# A nanobody against a DUF3006 domain

How does a binder grip a surface that mixes acidic side chains, greasy patches and polar backbone? Burying the greasy parts is favorable, but polar groups that lose their water need new partners. This is the problem posed by a site, made mostly of strands, on a DUF3006 domain-containing protein from Oscillospiraceae.

Target sequence: MYRYIVDRIEGRFAVIEGENGEISGVELARLPQGISEGSVVVHHIGEWSVDVEETEARRARMRERLRRLTKGTEE

Starting nanobody: QVQLVESGGGLVQPGGSLRLSCAASGFTFSDYYMTWVRQAPGKGPEWIATIETDGGAYYADSTKGRFTISRDNAKNTLYLQMTSLKPEDTALYYCARSEPDAEFLFLEIYRGPGTQVTVSS

Predicted starting complex, target first:
């Protein structure tokens, strides 16, 4: 089971980054619908799925980083 | 054993050109796809281009029209011709041995240490 981050969508394929920084390409037709940059996808035995929990966790970390920046300006 | 060594990086002014090379050894170069990737300080890796064994190529939109990937299978060498360089092209550029797979259009399986390109006035 291998986890990847969607780095960019380039026309009909996604550029994805592996856990060790490896850069690969996968045709969008093979991936679940609705993925975008920052989606976390998992490849297991020829099947692709979205890691919804990790995708949301990454988004939450980005929202917290933004909140810290705006909190600093309030004080 | 498997070895990829990039060269041709350096300091160049905006608007300038550079040609990067990647010398390959320890494997049958002509059997593999090859990929250029760059990484700027503090950023994640950014895919630039991939070239198939027979010369078919895919390019990232960010550098399309300015960068050209090519290969010389007789010399076991990969090239990246860069033109109209901009400060945002400043990065460590590395080549990678890639291959098509049942699930991947191209899959990175090995990478070189990279060559630094700095675009500054």

However plausible they seem, all structures and binding effects here are computed rather than measured. Numbering runs sequentially along each chain and follows no antibody scheme. Every swap is in the binder and is made on the baseline, the best design so far.

## CDR3 along the target's strands and helix

Problem: Binder Glu108 rests against target Glu22 and hydrogen-bonds to the Ile23 backbone, while its own backbone bonds to Ser24. What is the expected effect of p.Glu108Lys?

Solution: It is expected to diminish binding greatly, so the baseline stays. No reliable pose emerges, perhaps because lysine cannot accept a hydrogen bond as glutamate does.

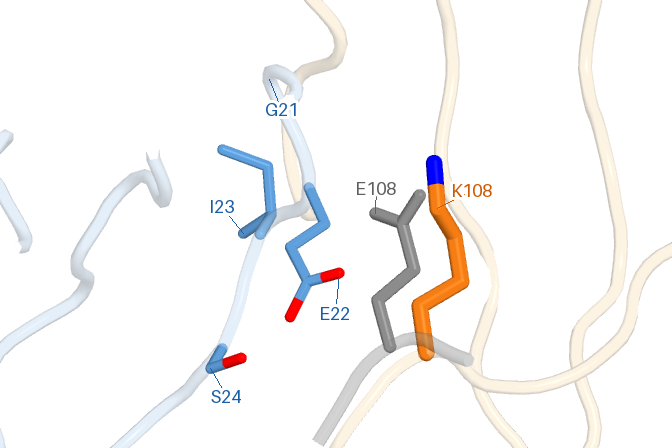
The p.Glu108Lys swap, with the old side chain gray, the new one orange, and target Gly21, Glu22, Ile23 and Ser24 blue. These views use one predicted model apiece and draw its polar contacts as dashes; the discussion ignores those that don't recur across predictions.

Problem: Binder Ala102 hydrogen-bonds through its backbone to Arg30, on a target helix. Would p.Ala102Gly be an upgrade?

Solution: No, a large predicted downgrade, and the binder cannot be placed with confidence. Glycine has the same backbone bonding groups, so the cost may lie in a floppier loop.

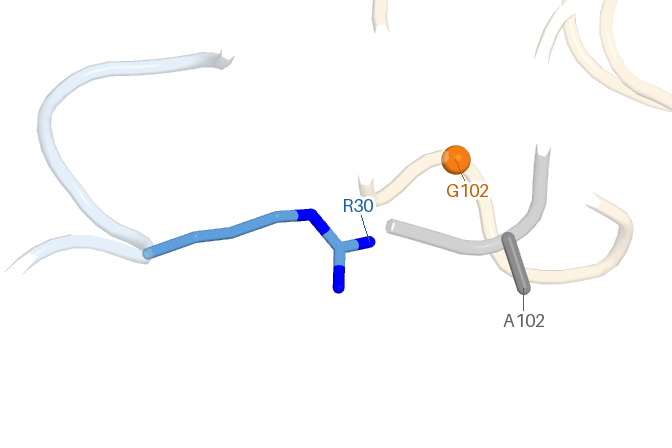
The p.Ala102Gly swap beside target Arg30.

Problem: Binder Glu103 forms a salt bridge with target Arg30 and lies against His43 and Gly46. Is p.Glu103Asp better, worse or a tie?

Solution: Better, by prediction, and it becomes the baseline. Asp103 keeps the bridge and adds a hydrogen bond to target His43, which plausibly explains the gain. Binder Phe104 also picks up target Ile16, and binder Leu105 meets target Glu27.

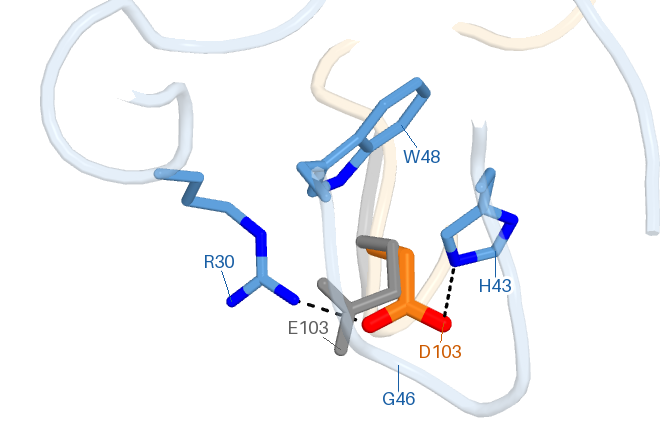
The p.Glu103Asp swap with target Arg30, His43, Gly46 and Trp48.

Problem: Binder Leu107 only grazes target Ser24. With p.Leu107Lys, is binding tightened or loosened?

Solution: Tightened, as modelled, and the swap is kept. Lys107 merely brushes target Ile23 and Ser24, but binder Glu108 gains a backbone-to-backbone bond with Ile23, while binder Phe104 loses target Ile16. A charged side chain may suit this seemingly exposed position better than a greasy one.

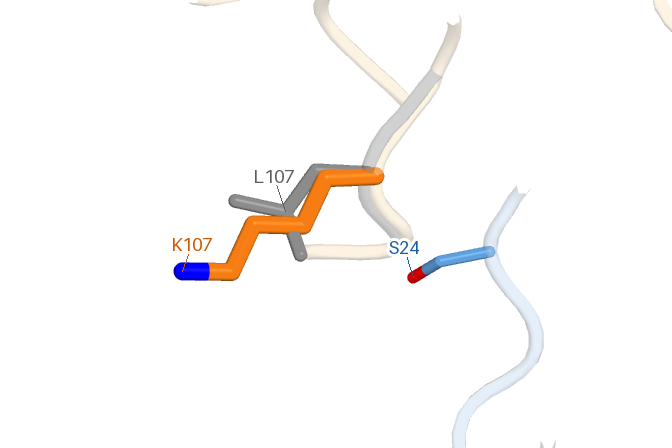
The p.Leu107Lys swap beside target Ser24.

Problem: Binder Asp103 bonds to target Arg30 and His43, and binder Phe104 nestles among target Tyr4, Ser24, Val26 and Trp48. What should p.Asp103Lys/p.Phe104Lys do to binding?

Solution: It is expected to weaken binding sharply, and the pair is dropped. No dependable pose is found. Positive charge could be unwelcome both beside target Arg30 and in the hydrophobic patch, but this design cannot separate the two.

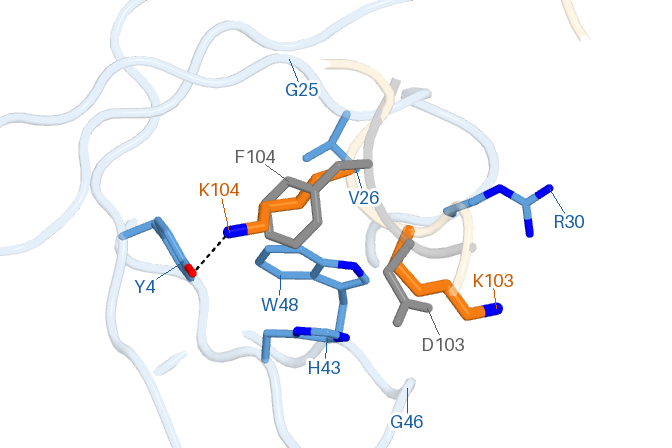
The p.Asp103Lys/p.Phe104Lys swaps with target Tyr4, Val26, Arg30, His43 and Trp48.

Problem: Binder Glu108 now pairs backbones with target Ile23, in addition to its original contacts. Would p.Glu108Lys be an upgrade on this baseline?

Solution: No, a predicted downgrade. Lys108 only skims target Glu22, Ile23 and Ser24, and among other shifts binder Ala102 loses its bond to target Arg30. Any attraction to target Glu22 apparently fails to repay the lost hydrogen bonds.

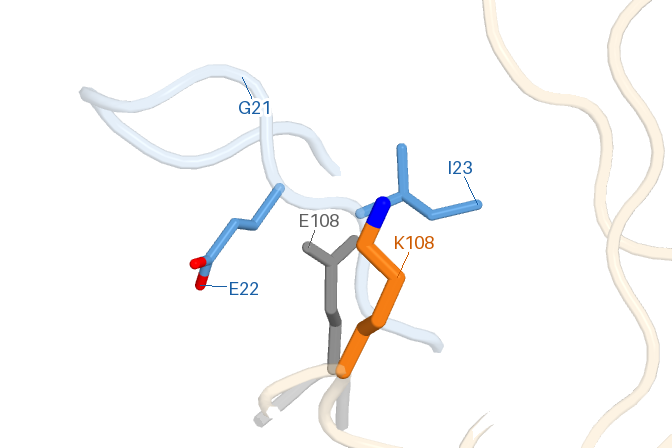
The p.Glu108Lys swap with target Gly21, Glu22 and Ile23.

Problem: Binder Asp103 has a salt bridge to target Arg30 and a hydrogen bond to His43. Does p.Asp103Gln rate better, worse or a tie?

Solution: A computed tie, so aspartate stays. Gln103 lies against target His43 and Gly46 and hydrogen-bonds to Trp48. These contacts may offset the missing bridge, suggesting that negative charge is optional here.

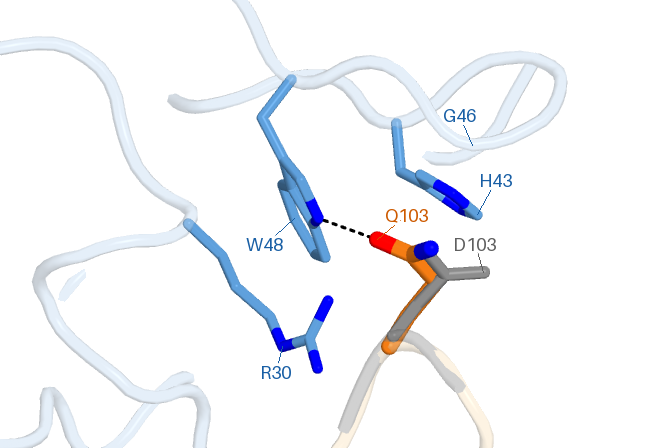
The p.Asp103Gln swap with target Arg30, His43, Gly46 and Trp48.

Problem: Binder Phe106 presses on target Phe13, Ser24 and Gly25 and pairs backbones with Gly25, while binder Lys107 brushes target Ile23 and Ser24. Does p.Phe106Tyr/p.Lys107Thr tighten or loosen binding?

Solution: Predicted binding is much looser, and neither swap is kept. With no trustworthy pose, the cause is uncertain. The tyrosine hydroxyl may be hard to accommodate, or the branched threonine may disturb the loop.

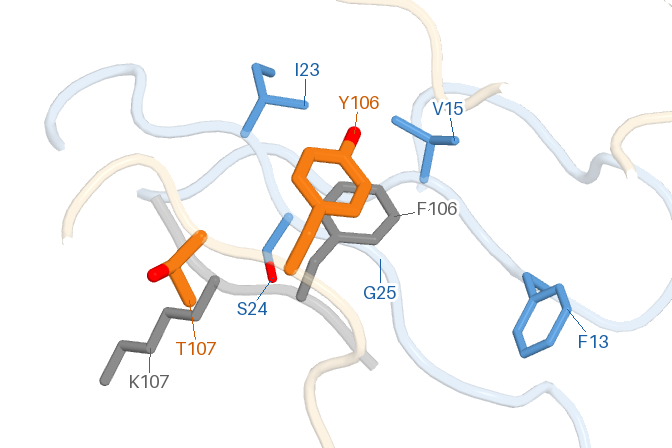
The p.Phe106Tyr/p.Lys107Thr swaps with target Phe13, Val15, Ile23, Ser24 and Gly25.

Problem: Binder Lys107 makes only glancing contact with target Ile23 and Ser24. What effect is expected from p.Lys107Arg?

Solution: Essentially none is expected, and lysine stays. Arg107 touches the same residues just as lightly, so either long, positive side chain seems to serve.

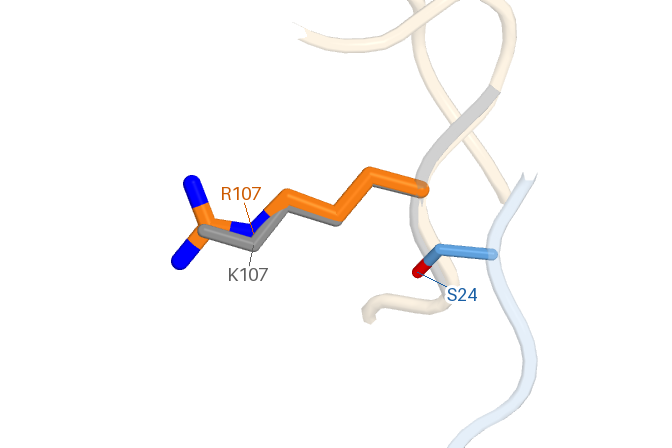
The p.Lys107Arg swap beside target Ser24.

## The flanks of the CDR3 contact

Problem: Neither Pro100 nor Asp101 of the binder has a lasting contact with the target. Would p.Pro100Arg/p.Asp101Ser be an upgrade?

Solution: Yes, a predicted upgrade, and both swaps join the baseline. Arg100 forms a salt bridge with target Glu27, Ser101 has no steady partner, and binder Glu46 regains its bridge to target Arg8. Adding a positive charge and removing a negative one may each suit this acidic surface, so neither earns sole credit.

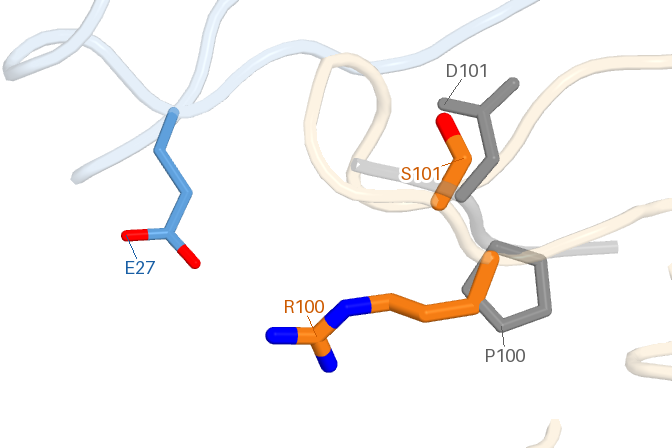
The p.Pro100Arg/p.Asp101Ser swaps with target Glu27.

Problem: Binder Glu108 leans on target Glu22 and hydrogen-bonds with Ile23 and Ser24. Which tag fits p.Glu108Tyr: better, worse or tie?

Solution: Worse, by a wide predicted margin. Tyr108 lies against target Glu22 and Ile23 and bonds to the Gly21 backbone, but glutamate's hydrogen bonds vanish. Binder Arg111 and Asp103 also lose their bonds to target Gly21 and His43, respectively. The bulky ring probably unsettles this polar network.

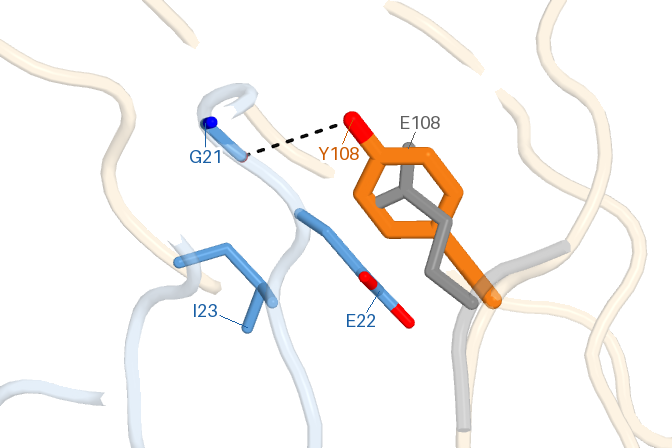
The p.Glu108Tyr swap with target Gly21, Glu22 and Ile23.

## The hydrophobic contacts and their neighbors

Problem: Binder Tyr58, in CDR2, and Leu105 both rest on target Phe13, and Leu105 pairs backbones with target Gly25. With p.Tyr58His/p.Leu105His, is binding tightened or loosened?

Solution: Loosened, going by the prediction, so the baseline stands. The histidines keep those contacts, but binder Arg100 loses its bridge to target Glu27 and binder Pro45 leaves target Gly21. More polar rings may cover Phe13 less well, though either swap could be responsible.

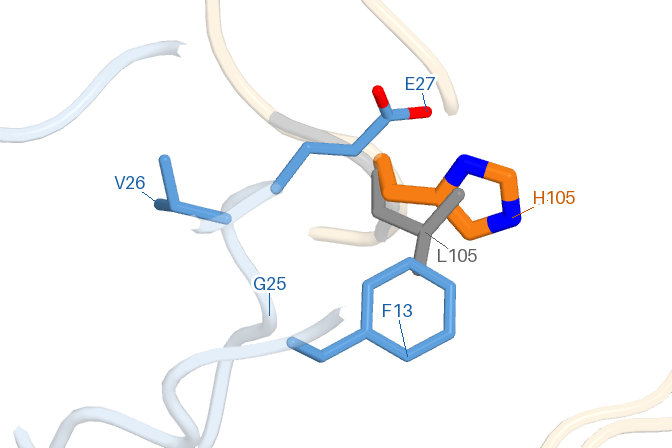
The p.Leu105His swap with target Phe13, Gly25, Val26 and Glu27.

Problem: Binder Phe104 sits among target Tyr4, Ser24, Val26 and Trp48. What is the expected effect of p.Phe104Arg?

Solution: It is expected to diminish binding. Arg104 hydrogen-bonds to target Tyr4 and Ser24 and still touches Tyr4 and Trp48, but leaves Val26. Binder Asp103 loses its salt bridge, and binder Glu108 its bond to target Ser24. New polar bonds seem a poor trade for an aromatic ring here.

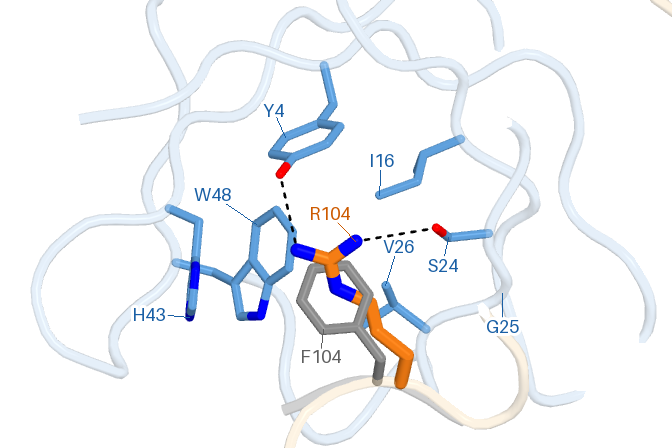
The p.Phe104Arg swap with target Tyr4, Ser24, Val26 and Trp48.

Problem: Binder Ala102 holds target Arg30 through a backbone hydrogen bond. Would swapping in p.Ala102Pro be an upgrade?

Solution: No, the prediction is more of a wash, and alanine stays. Pro102 keeps the bond. Taken with the glycine result, this suggests that the position tolerates stiffness much better than flexibility.

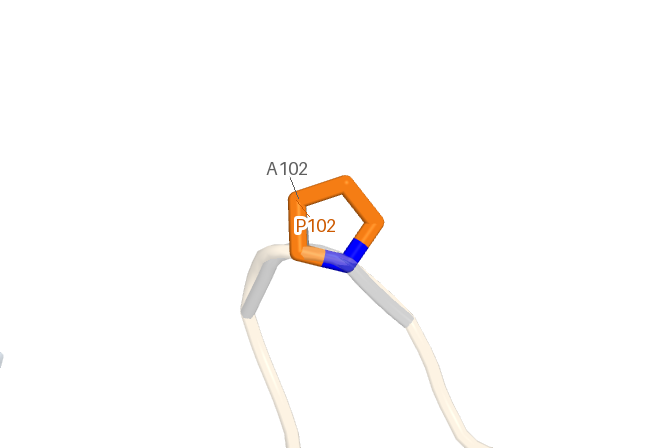
A close-up of the p.Ala102Pro swap.

Problem: Binder Phe106 lies across target Phe13, Ser24 and Gly25, with its backbone bonded to that of Gly25. Is p.Phe106Leu better, worse or a tie?

Solution: Far worse, as computed, with no convincing pose to inspect. Leucine is also hydrophobic, so the size or flat shape of the ring probably matters.

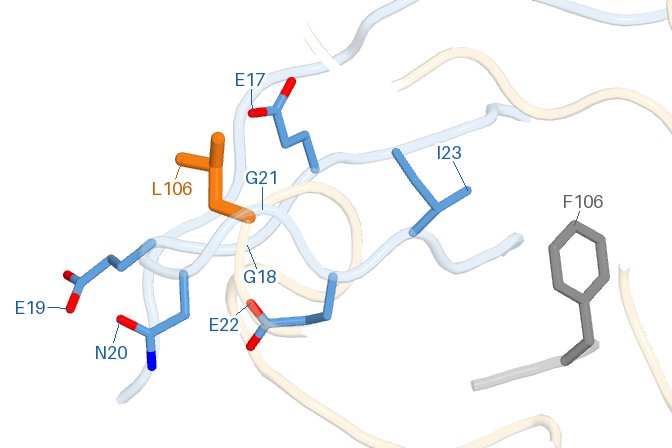
The p.Phe106Leu variant laid onto the baseline's pose, with target residues Glu17 through Ile23.

Problem: Binder Glu108 touches target Glu22 and uses both side chain and backbone in bonding to target Ile23 and Ser24. Does p.Glu108Ala tighten or loosen binding?

Solution: Modelled binding loosens. Ala108 keeps only the backbone pairing with target Ile23, and binder Arg111 loses its bond to target Gly21. Since lysine and tyrosine also fall short, the carboxylate's bond to the target backbone probably matters more than size alone.

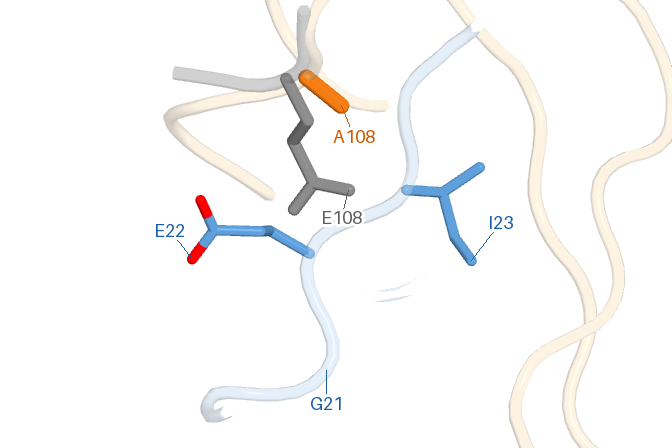
The p.Glu108Ala swap with target Gly21, Glu22 and Ile23.

Problem: Binder Leu105 rests on target Phe13 and pairs with Gly25, while binder Lys107 grazes target Tyr4, Ile23 and Ser24. What should p.Leu105Ile/p.Lys107Leu do to binding?

Solution: It is expected to weaken binding, and the pair is dropped. Ile105 keeps leucine's contacts and spreads onto target Gly25, Val26 and Glu27, while Leu107 skims target Ser24. However, binder Glu108 loses its backbone pairing with target Ile23, and binder Asp103 its bond to target His43. That pairing first appears with Lys107, so restoring leucine may contribute, but neither swap is isolated here.

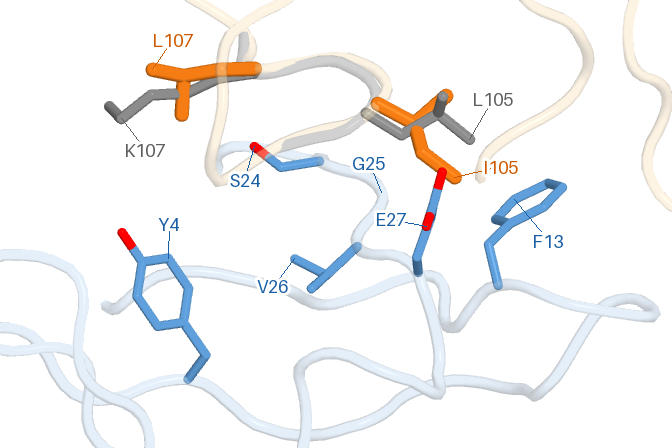
The p.Leu105Ile/p.Lys107Leu swaps with target Tyr4, Phe13 and Ser24 through Glu27.

## The whole interface

The best design carries p.Pro100Arg/p.Asp101Ser/p.Glu103Asp/p.Leu107Lys. It is predicted to bind far better than the start, and its interface is modelled with confidence.

Final nanobody: QVQLVESGGGLVQPGGSLRLSCAASGFTFSDYYMTWVRQAPGKGPEWIATIETDGGAYYADSTKGRFTISRDNAKNTLYLQMTSLKPEDTALYYCARSERSADFLFKEIYRGPGTQVTVSS

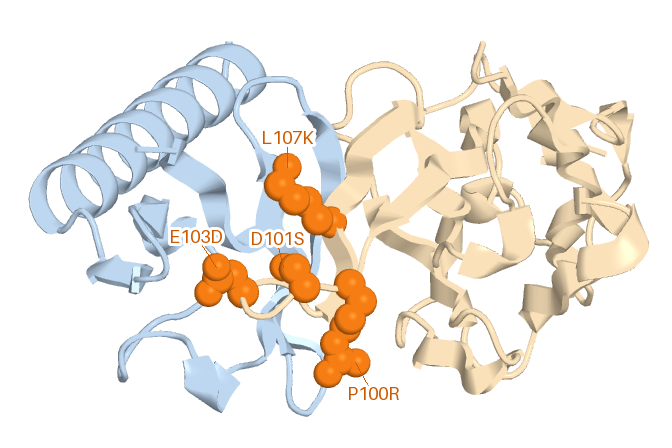
The final complex, with the target pale blue, the binder pale orange, and side chains that differ from the start as orange spheres.

The predictions favor a CDR3 that runs along the target's strand, with binder Leu105 and Phe106 pairing backbones with target Gly25, and binder Glu108 with target Ile23. The clearest side-chain preferences are for phenylalanine at binder positions 104 and 106 and glutamate at 108. Binder Tyr58 and Leu105 cover target Phe13, while framework residues Val37, Pro45 and Trp47, untested here, gather around target Ile23.

Around this core, the predictions favor a binder with alanine or proline at 102, aspartate or glutamine at 103, lysine or arginine at 107, and Arg100 together with Ser101. They argue against glycine at 102, positive charge at 104, leucine at 106, histidines at both 58 and 105, and lysine, tyrosine or alanine at 108. On this acidic target, positive charge seems useful at the margins of the interface, but costly where it displaces an aromatic anchor or a hydrogen bond to the target's backbone.